# Side-chain chemistry at a nanobody interface with bacterial acylphosphatase

The nanobody examined here covers a surface of bacterial acylphosphatase where a helix runs alongside the edge of a β-sheet, near the N-terminus. The helix carries both acidic and basic side chains, and aliphatic residues line the seam between helix and sheet. All structures and binding outcomes described here come from prediction, and none has been measured.

Target sequence: MTIIRVHLQIAGRVQGVGYRAFTHQQAQLQGLSGYVRNLADGRVEAVAEGSENAIEALIRACRRGPQLARVDQVQLRLLDATGEFSDFLIRR

Starting nanobody: QLQLVESGGGLVQAGGSMRLSCAASGFADIFRIGWHRQAPGKQRELVAKIVASSTSYDDSVKGRFTISRDNTKNTVYLQMNSLKVEDTAVYYCAALAVIYVPFNDYWGQGTQVTVSS

The predicted pose of the binder on its target:
């Protein structure tokens, strides 16, 4: 099984609406490792490692977001997996 | 404004080679891009794909087909060698990208490949 890594930057009304908790829950459901955090400019950043299918599911969830969010844009970069994460965490 | 345009198909004798091209215009932040095929009376099946730096192939084409990507031209290729009559199908380019479309696969119109004995 190939492990891939994605870096997501999410723009919109995505802070203060439960977005990080939503992302954390979705990542745990898919067995992904990594983190999600708020950025100073109002965006949310997520980094995730796992299978292609699990990452695809996370991306689909992140485009929807939780009920109170308005997701305007999701930027994606594919990266080499490092294996550095053992869990999926909310970071500051 | 998003377009996937396949080219390079046609008639080839068994044992021959053919290269398909897929020009992907307007796409950014591609998660997955690759080739599928549909033979008459069969369901569309994955042939080869690129996700990140990884390539993968259906078992029926391993060792004969090679997928590659030229990022400077935003073009994906399928080099098909040692072609068999069973490879006869319409070949479709497909891409999954996050930024400019619903997060669903986008499909080209297809190019016919016919392998004659």
């Amino acid at each position: 099984m190939t492990i891939i890594r994605v870096h997501l930057q999410i723009a919109g009304r995505v802070q203060g609406v439960g977005y990080r908790a939503f992302t954390h829950q979705q990542a745990q459901l898919q067995g992904l490792s990594g983190y999600v955090r708020n950025l100073a400019d109002g965006r949310v950043e997520a980094v995730a490692e796992g299978s292609e299918n699990a990452i695809e599911a996370l991306i689909r969830a992140c485009r929807r977001g939780p009920q109170l969010a308005r997701v305007d844009q999701v930027q994606l970069r594919l990266l080499d997996a490092t294996g550095e994460f053992s869990d999926f965490l909310i970071r500051r | 404004q998003l377009q996937l345009v396949e080219s390079g198909g046609g008639l080839v004798q068994a044992g021959g080679s053919m290269r398909l091209s897929c020009a992907a215009s307007g796409f950014a932040d591609i998660f997955r891009i690759g080739w599928h095929r549909q033979a008459p009376g069969k369901q569309r099946e994955l042939v080869a794909k690129i996700v990140a730096s990884s390539t993968s192939y259906d078992d029926s084409v391993k060792g004969r087909f090679t997928i590659s990507r030229d990022n400077t031209k935003n073009t994906v290729y399928l080099q098909m060698n040692s072609l068999k009559v069973e490879d006869t199908a319409v070949y479709y380019c497909a891409a999954l990208a996050v930024i400019y479309v619903p997060f669903n696969d986008y499909w080209g119109q297809g190019t016919q490949v016919t392998v004659s004995s």

Residues are numbered sequentially along each chain, without an antibody numbering scheme. Every mutation is in the binder, and each variant is built on and compared with the current lead, the best design up to that point.

## The sheet edge and the acidic face of the helix

D29N, in CDR1, comes out ahead of the starting design in the prediction. Aspartate and asparagine both lie against target L76 and hydrogen-bond to its backbone. Elsewhere, binder Y100 gains contact with target Q73, and binder V101 with target R63. A neutral amide may suit the sheet edge better than a charged carboxylate, although the unchanged local contacts do not establish this. The variant becomes the current lead.

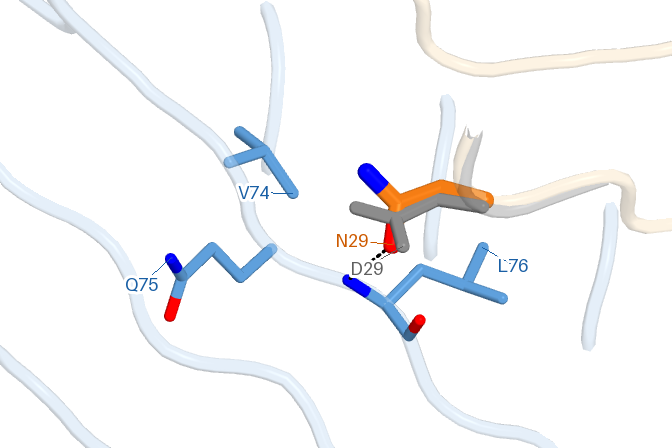
D29N beside target V74, Q75 and L76, with the old side chain in gray, the new one in orange and target residues in blue. The close-ups each come from a single predicted structure, whose polar contacts are dashed; the text goes by what most predictions agree on, which may be fewer bonds.

R32K, also in CDR1, is predicted to bind far more weakly. Lysine forms salt bridges with target E52 and E56 just as arginine does, so the contacts leave the loss unexplained. Possibly the broad guanidinium group spans the glutamates with better geometry than a single ammonium group can. R32 is retained.

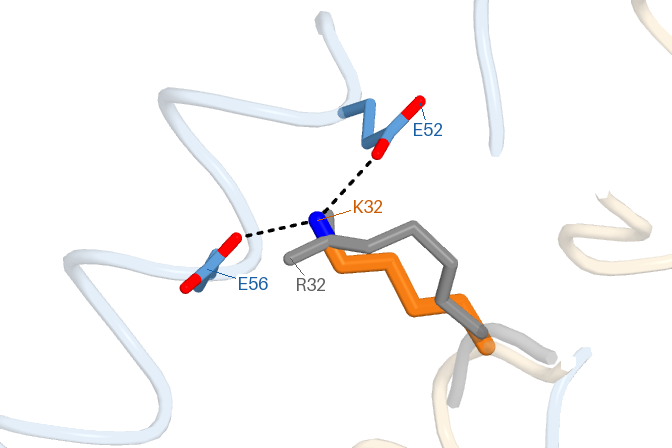
R32K with target E52 and E56.

In CDR3, V98W underperforms by a wide margin in silico and is set aside. Valine rests against target V74 and L76, whereas tryptophan keeps only L76. Binder S54 gains a hydrogen bond to target T2, but those from binder N29 to target L76 and from the binder F103 backbone to target R60 disappear, as does the contact of binder V101 with target R63. The indole is probably too bulky here and unseats the surrounding loops.

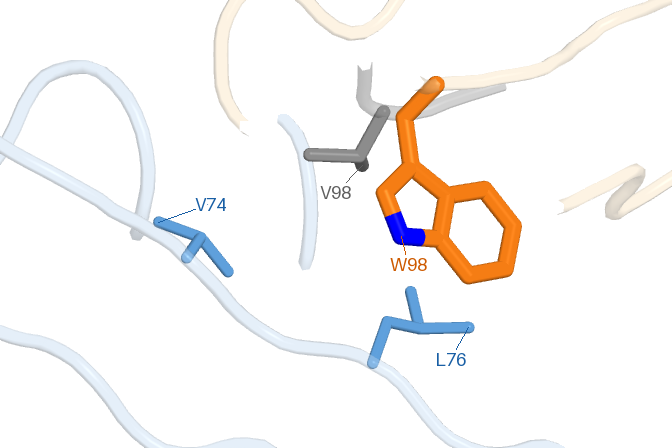
V98W with target V74 and L76.

## The two ends of the site

With the CDR2 mutation S54H, predicted binding is greatly improved. Serine only grazes T2 in the target's N-terminal loop, while histidine lies against it. The longer side chain plausibly closes a gap at this rim of the interface. Although binder V101 loses its contact with target R63, the variant becomes the current lead, carrying both N29 and H54.

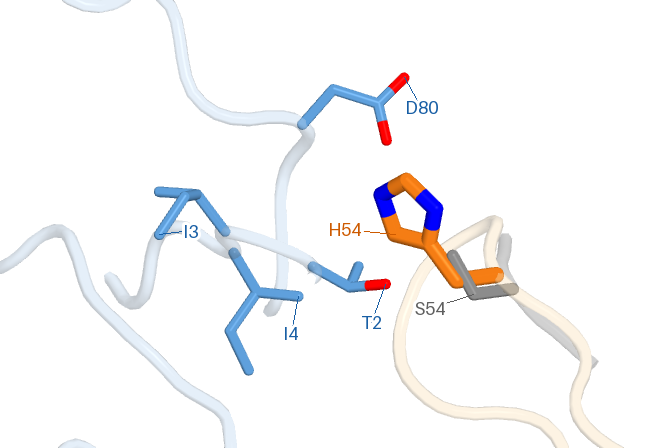
S54H near target T2, I3, I4 and D80.

V101D, in CDR3, is expected to be a weaker binder. In the current lead, valine sits against target V71 and D72, but aspartate leaves them and merely brushes target R63. The main-chain hydrogen bond between binder Y100 and target V74 is also lost. A carboxylate may be unwelcome so close to the acidic D72, and V101 stays.

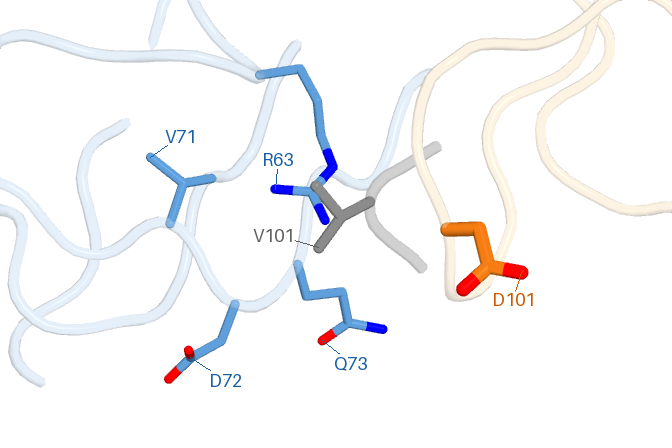
V101D with target R63, V71, D72 and Q73.

## The phenylalanines facing the helix

The CDR1 variant F31L comes out far behind in the prediction. Phenylalanine spans the seam, touching target I4 and L78 on the sheet and E52, I55, E56 and I59 on the helix. Leucine reaches only E56, I59 and L78. In CDR3, V98 gains target I59, but Y100 loses its main-chain bond to target V74 and V101 leaves target V71 and D72. Hydrophobicity alone seems unable to replace the breadth of the ring, and F31 is kept.

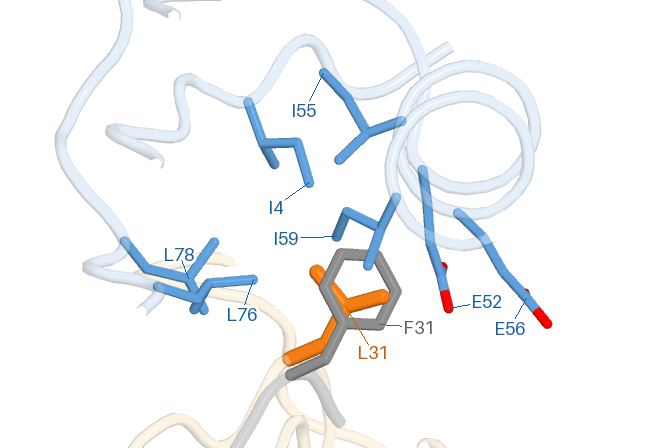
F31L among target I4, E52, I55, E56, I59, L76 and L78.

Predicted binding is sharply reduced by F103Q in CDR3. Phenylalanine covers target E56, I59 and R60, and its backbone hydrogen-bonds to R60; glutamine offers only a backbone hydrogen bond to target R63. The pose shifts as well. Binder L96 and V98 gain helix contacts, but binder F31 and R32 lose target E52, V51 loses target I4, and R32 approaches the like charge of target R60. The ring, which is retained, appears to hold the nanobody in register on the helix.

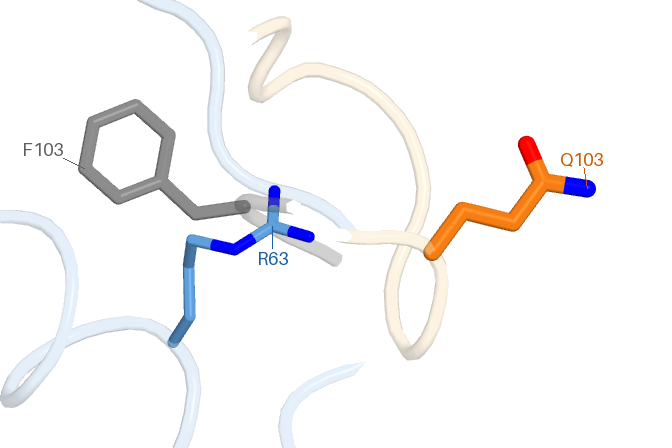
F103Q near target R63, with the previous binder superimposed on the new pose.

## CDR3 between strand and helix

Y100G outperforms the current lead in silico. Removing the tyrosine side chain gives up a contact with target Q73, while the main-chain hydrogen bond to target V74 survives. This suggests that the backbone makes the useful interaction here. No new contact accounts for the gain, though the loop may settle more easily without a bulky ring. G100 is carried forward with N29 and H54.

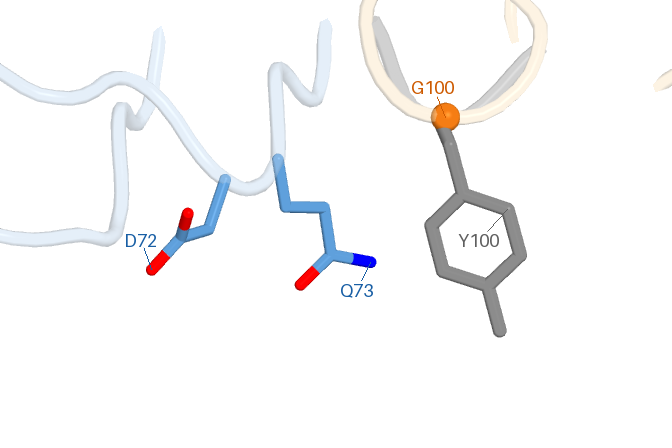
Y100G beside target D72 and Q73.

At the same position, G100Q leaves predicted binding essentially unchanged. Glutamine preserves the main-chain pairing with target V74 and adds a hydrogen bond to the backbone of target D72, with no evident net benefit. Its tolerance implies that the preceding gain owes more to removing tyrosine than to any flexibility peculiar to glycine. The current lead keeps G100.

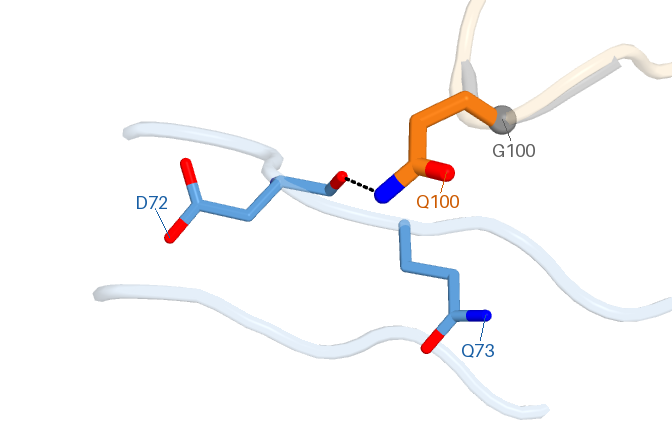
G100Q beside target D72 and Q73.

F103N is expected to be a much weaker binder and is not adopted. The hold on target E56, I59 and R60 gives way to a glancing contact with R63. Binder D105 gains a salt bridge with target R60, but binder R32 also moves close to that positive charge. The binder further loses the V51 contact with target I4, the G100 bond to target V74 and the V101 contact with target D72. As with glutamine, a polar amide seems unable to seat the loop on the helix.

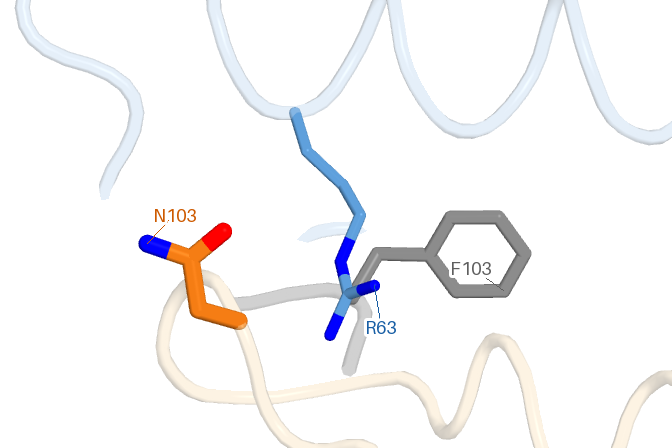
F103N near target R63, with the previous binder overlaid on the new pose.

F103E falls far behind the current lead in the prediction. Glutamate lies against target R60 and R63 and forms a salt bridge with R60, but lacks the ring's contacts with E56 and I59. Binder V98 picks up target I59, the G100 backbone trades target V74 for R63, and V101 leaves target V71 and D72. Charge pairing apparently cannot make up for the lost nonpolar surface, so F103 remains.

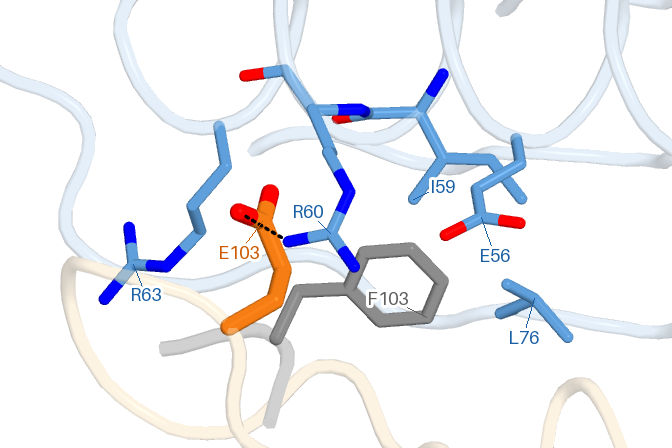
F103E with target E56, I59, R60, R63 and L76.

V98I performs about as well in silico as the current lead. Isoleucine keeps valine's contacts with target V74 and L76 and extends to I59. Taken with the tryptophan result, this suggests room for one more carbon but not for a large ring. The added contact brings no clear advantage, and valine stays.

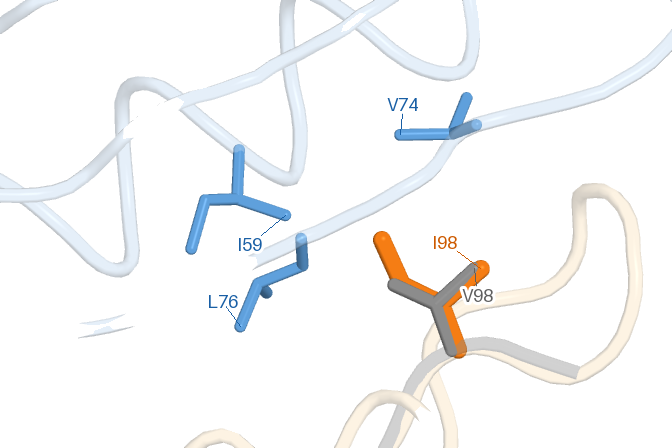
V98I with target I59, V74 and L76.

## CDR1, CDR2 and the base of CDR3

The CDR1 mutation A28L makes little difference to predicted binding. Alanine only skims target L76, and leucine finds no consistent partner on the target. The position seems to lie outside the working interface, where extra hydrophobic surface has nothing to cover. A28 is kept.

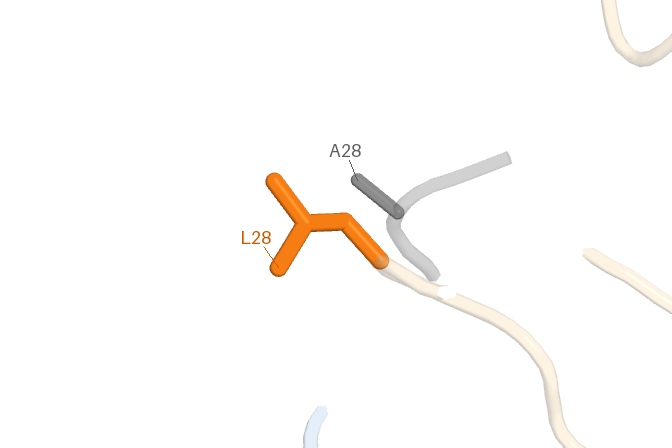
A28L, with no target residue near enough to be drawn.

Next to it, N29V is predicted to bind more weakly. Valine touches target L76, but its side chain cannot form the hydrogen bond that asparagine makes to the L76 backbone. Alongside the aspartate comparison, this points to a preference for a side chain that is polar yet uncharged. N29 remains in place.

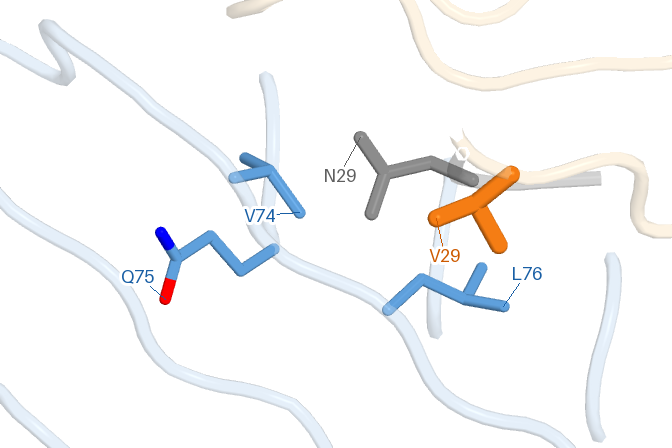
N29V beside target V74, Q75 and L76.

L96R, at the base of CDR3, underperforms in silico and is dropped. Leucine leans on target E56; arginine forms a salt bridge with it but also comes close to target R60. Binder N29 gains some contact with target L76. Because E56 and R60 lie one helical turn apart, repulsion from one may offset attraction to the other, a conflict that neutral leucine avoids.

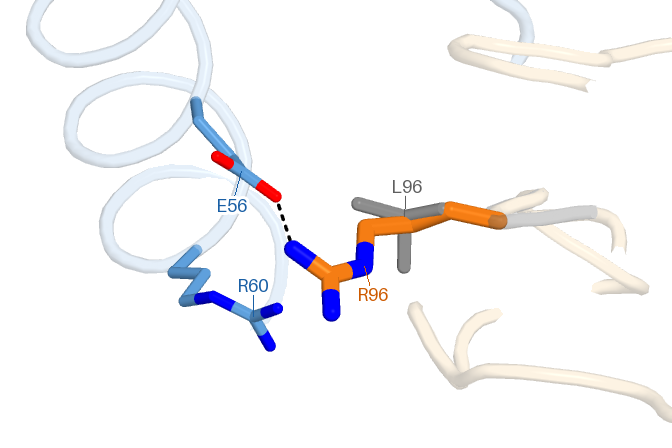
L96R with target E56 and R60.

In CDR2, V51W comes out behind in the prediction. Tryptophan retains valine's contacts with target I4 and E52 and adds L78, so no lost contact explains the result. Fitting the large ring may cost more than the added surface returns. The current lead keeps V51.

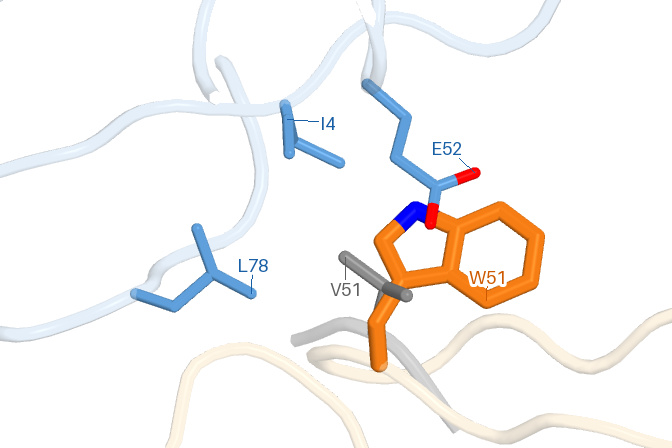
V51W with target I4, E52 and L78.

F31I, in CDR1, is predicted to bind far more weakly and is not kept. The variant cannot be placed on the target with any confidence, so its contacts cannot be compared with those phenylalanine makes across helix and sheet. Like the leucine result, it suggests that a branched aliphatic side chain fills this seam poorly.

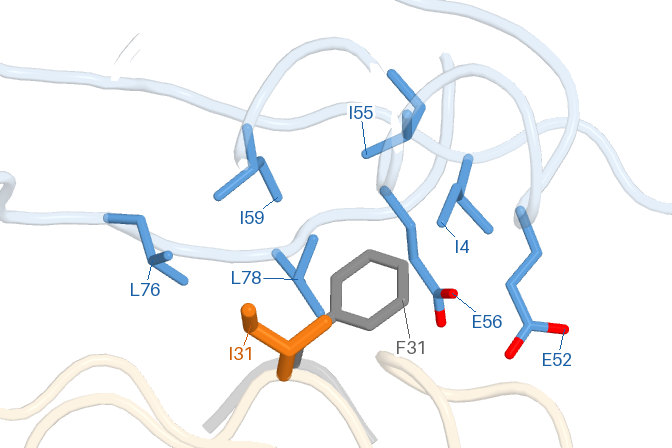
F31I with target I4, E52, I55, E56, I59, L76 and L78.

The CDR2 variant H54N comes out about level with the current lead in the prediction. Asparagine rests against target T2 as histidine does. Since both reach farther than serine, contact with T2 probably matters more than the imidazole ring itself. H54 is retained.

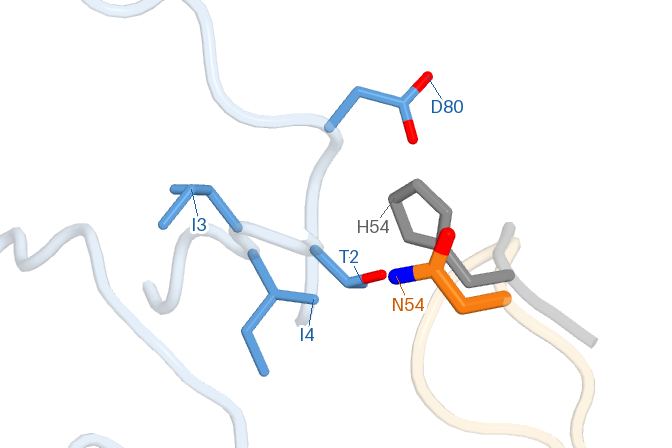
H54N near target T2, I3, I4 and D80.

## The assembled interface

The best design overall combines D29N, S54H and Y100G. It comes out far ahead of the starting nanobody in the prediction, and its interface is modelled with confidence.

Final nanobody: QLQLVESGGGLVQAGGSMRLSCAASGFANIFRIGWHRQAPGKQRELVAKIVASHTSYDDSVKGRFTISRDNTKNTVYLQMNSLKVEDTAVYYCAALAVIGVPFNDYWGQGTQVTVSS

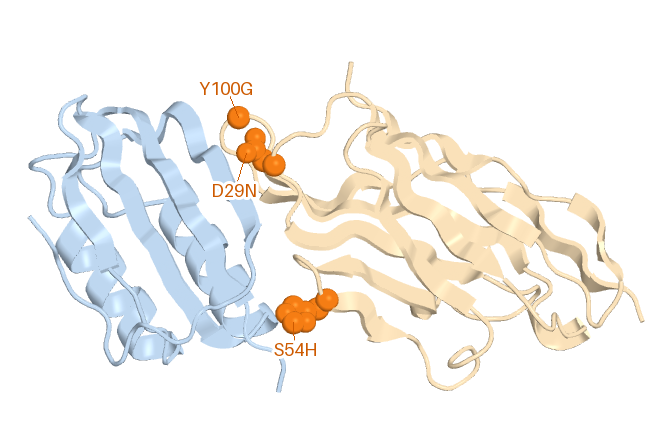
The final complex, with the target in pale blue, the binder in pale orange and the side chains that differ from the start as orange spheres.

## What this surface asks of a binder

The predictions favor phenylalanine at binder positions 31 and 103, the first spanning the seam between helix and sheet and the second covering target E56, I59 and R60. They also favor arginine at 32, paired with target E52 and E56. Every replacement tried at these positions greatly reduces predicted binding, even the conservative F31L and R32K. In the final model, binder K49 forms a salt bridge with target E52, A52 touches target L78 and S53 hydrogen-bonds to target D80, although no variant tests their importance.

Along the sheet edge, the predictions favor a neutral hydrogen-bonding side chain at binder position 29, valine or isoleucine at 98, and valine over aspartate at 101. At 100, where the backbone pairs with target V74, glycine or glutamine is preferred to tyrosine. Position 54 is best served by histidine or asparagine, long enough to meet target T2, while position 28 accepts alanine or leucine alike.

The changes to avoid, on the computed evidence, are tryptophan at 51 or 98, aliphatic substitutes at 31, polar or acidic ones at 103, and a positive charge at 96 beside target R60. On this surface, an added contact or salt bridge is not enough by itself to improve predicted binding; the side chain must also suit the space and the charges around it.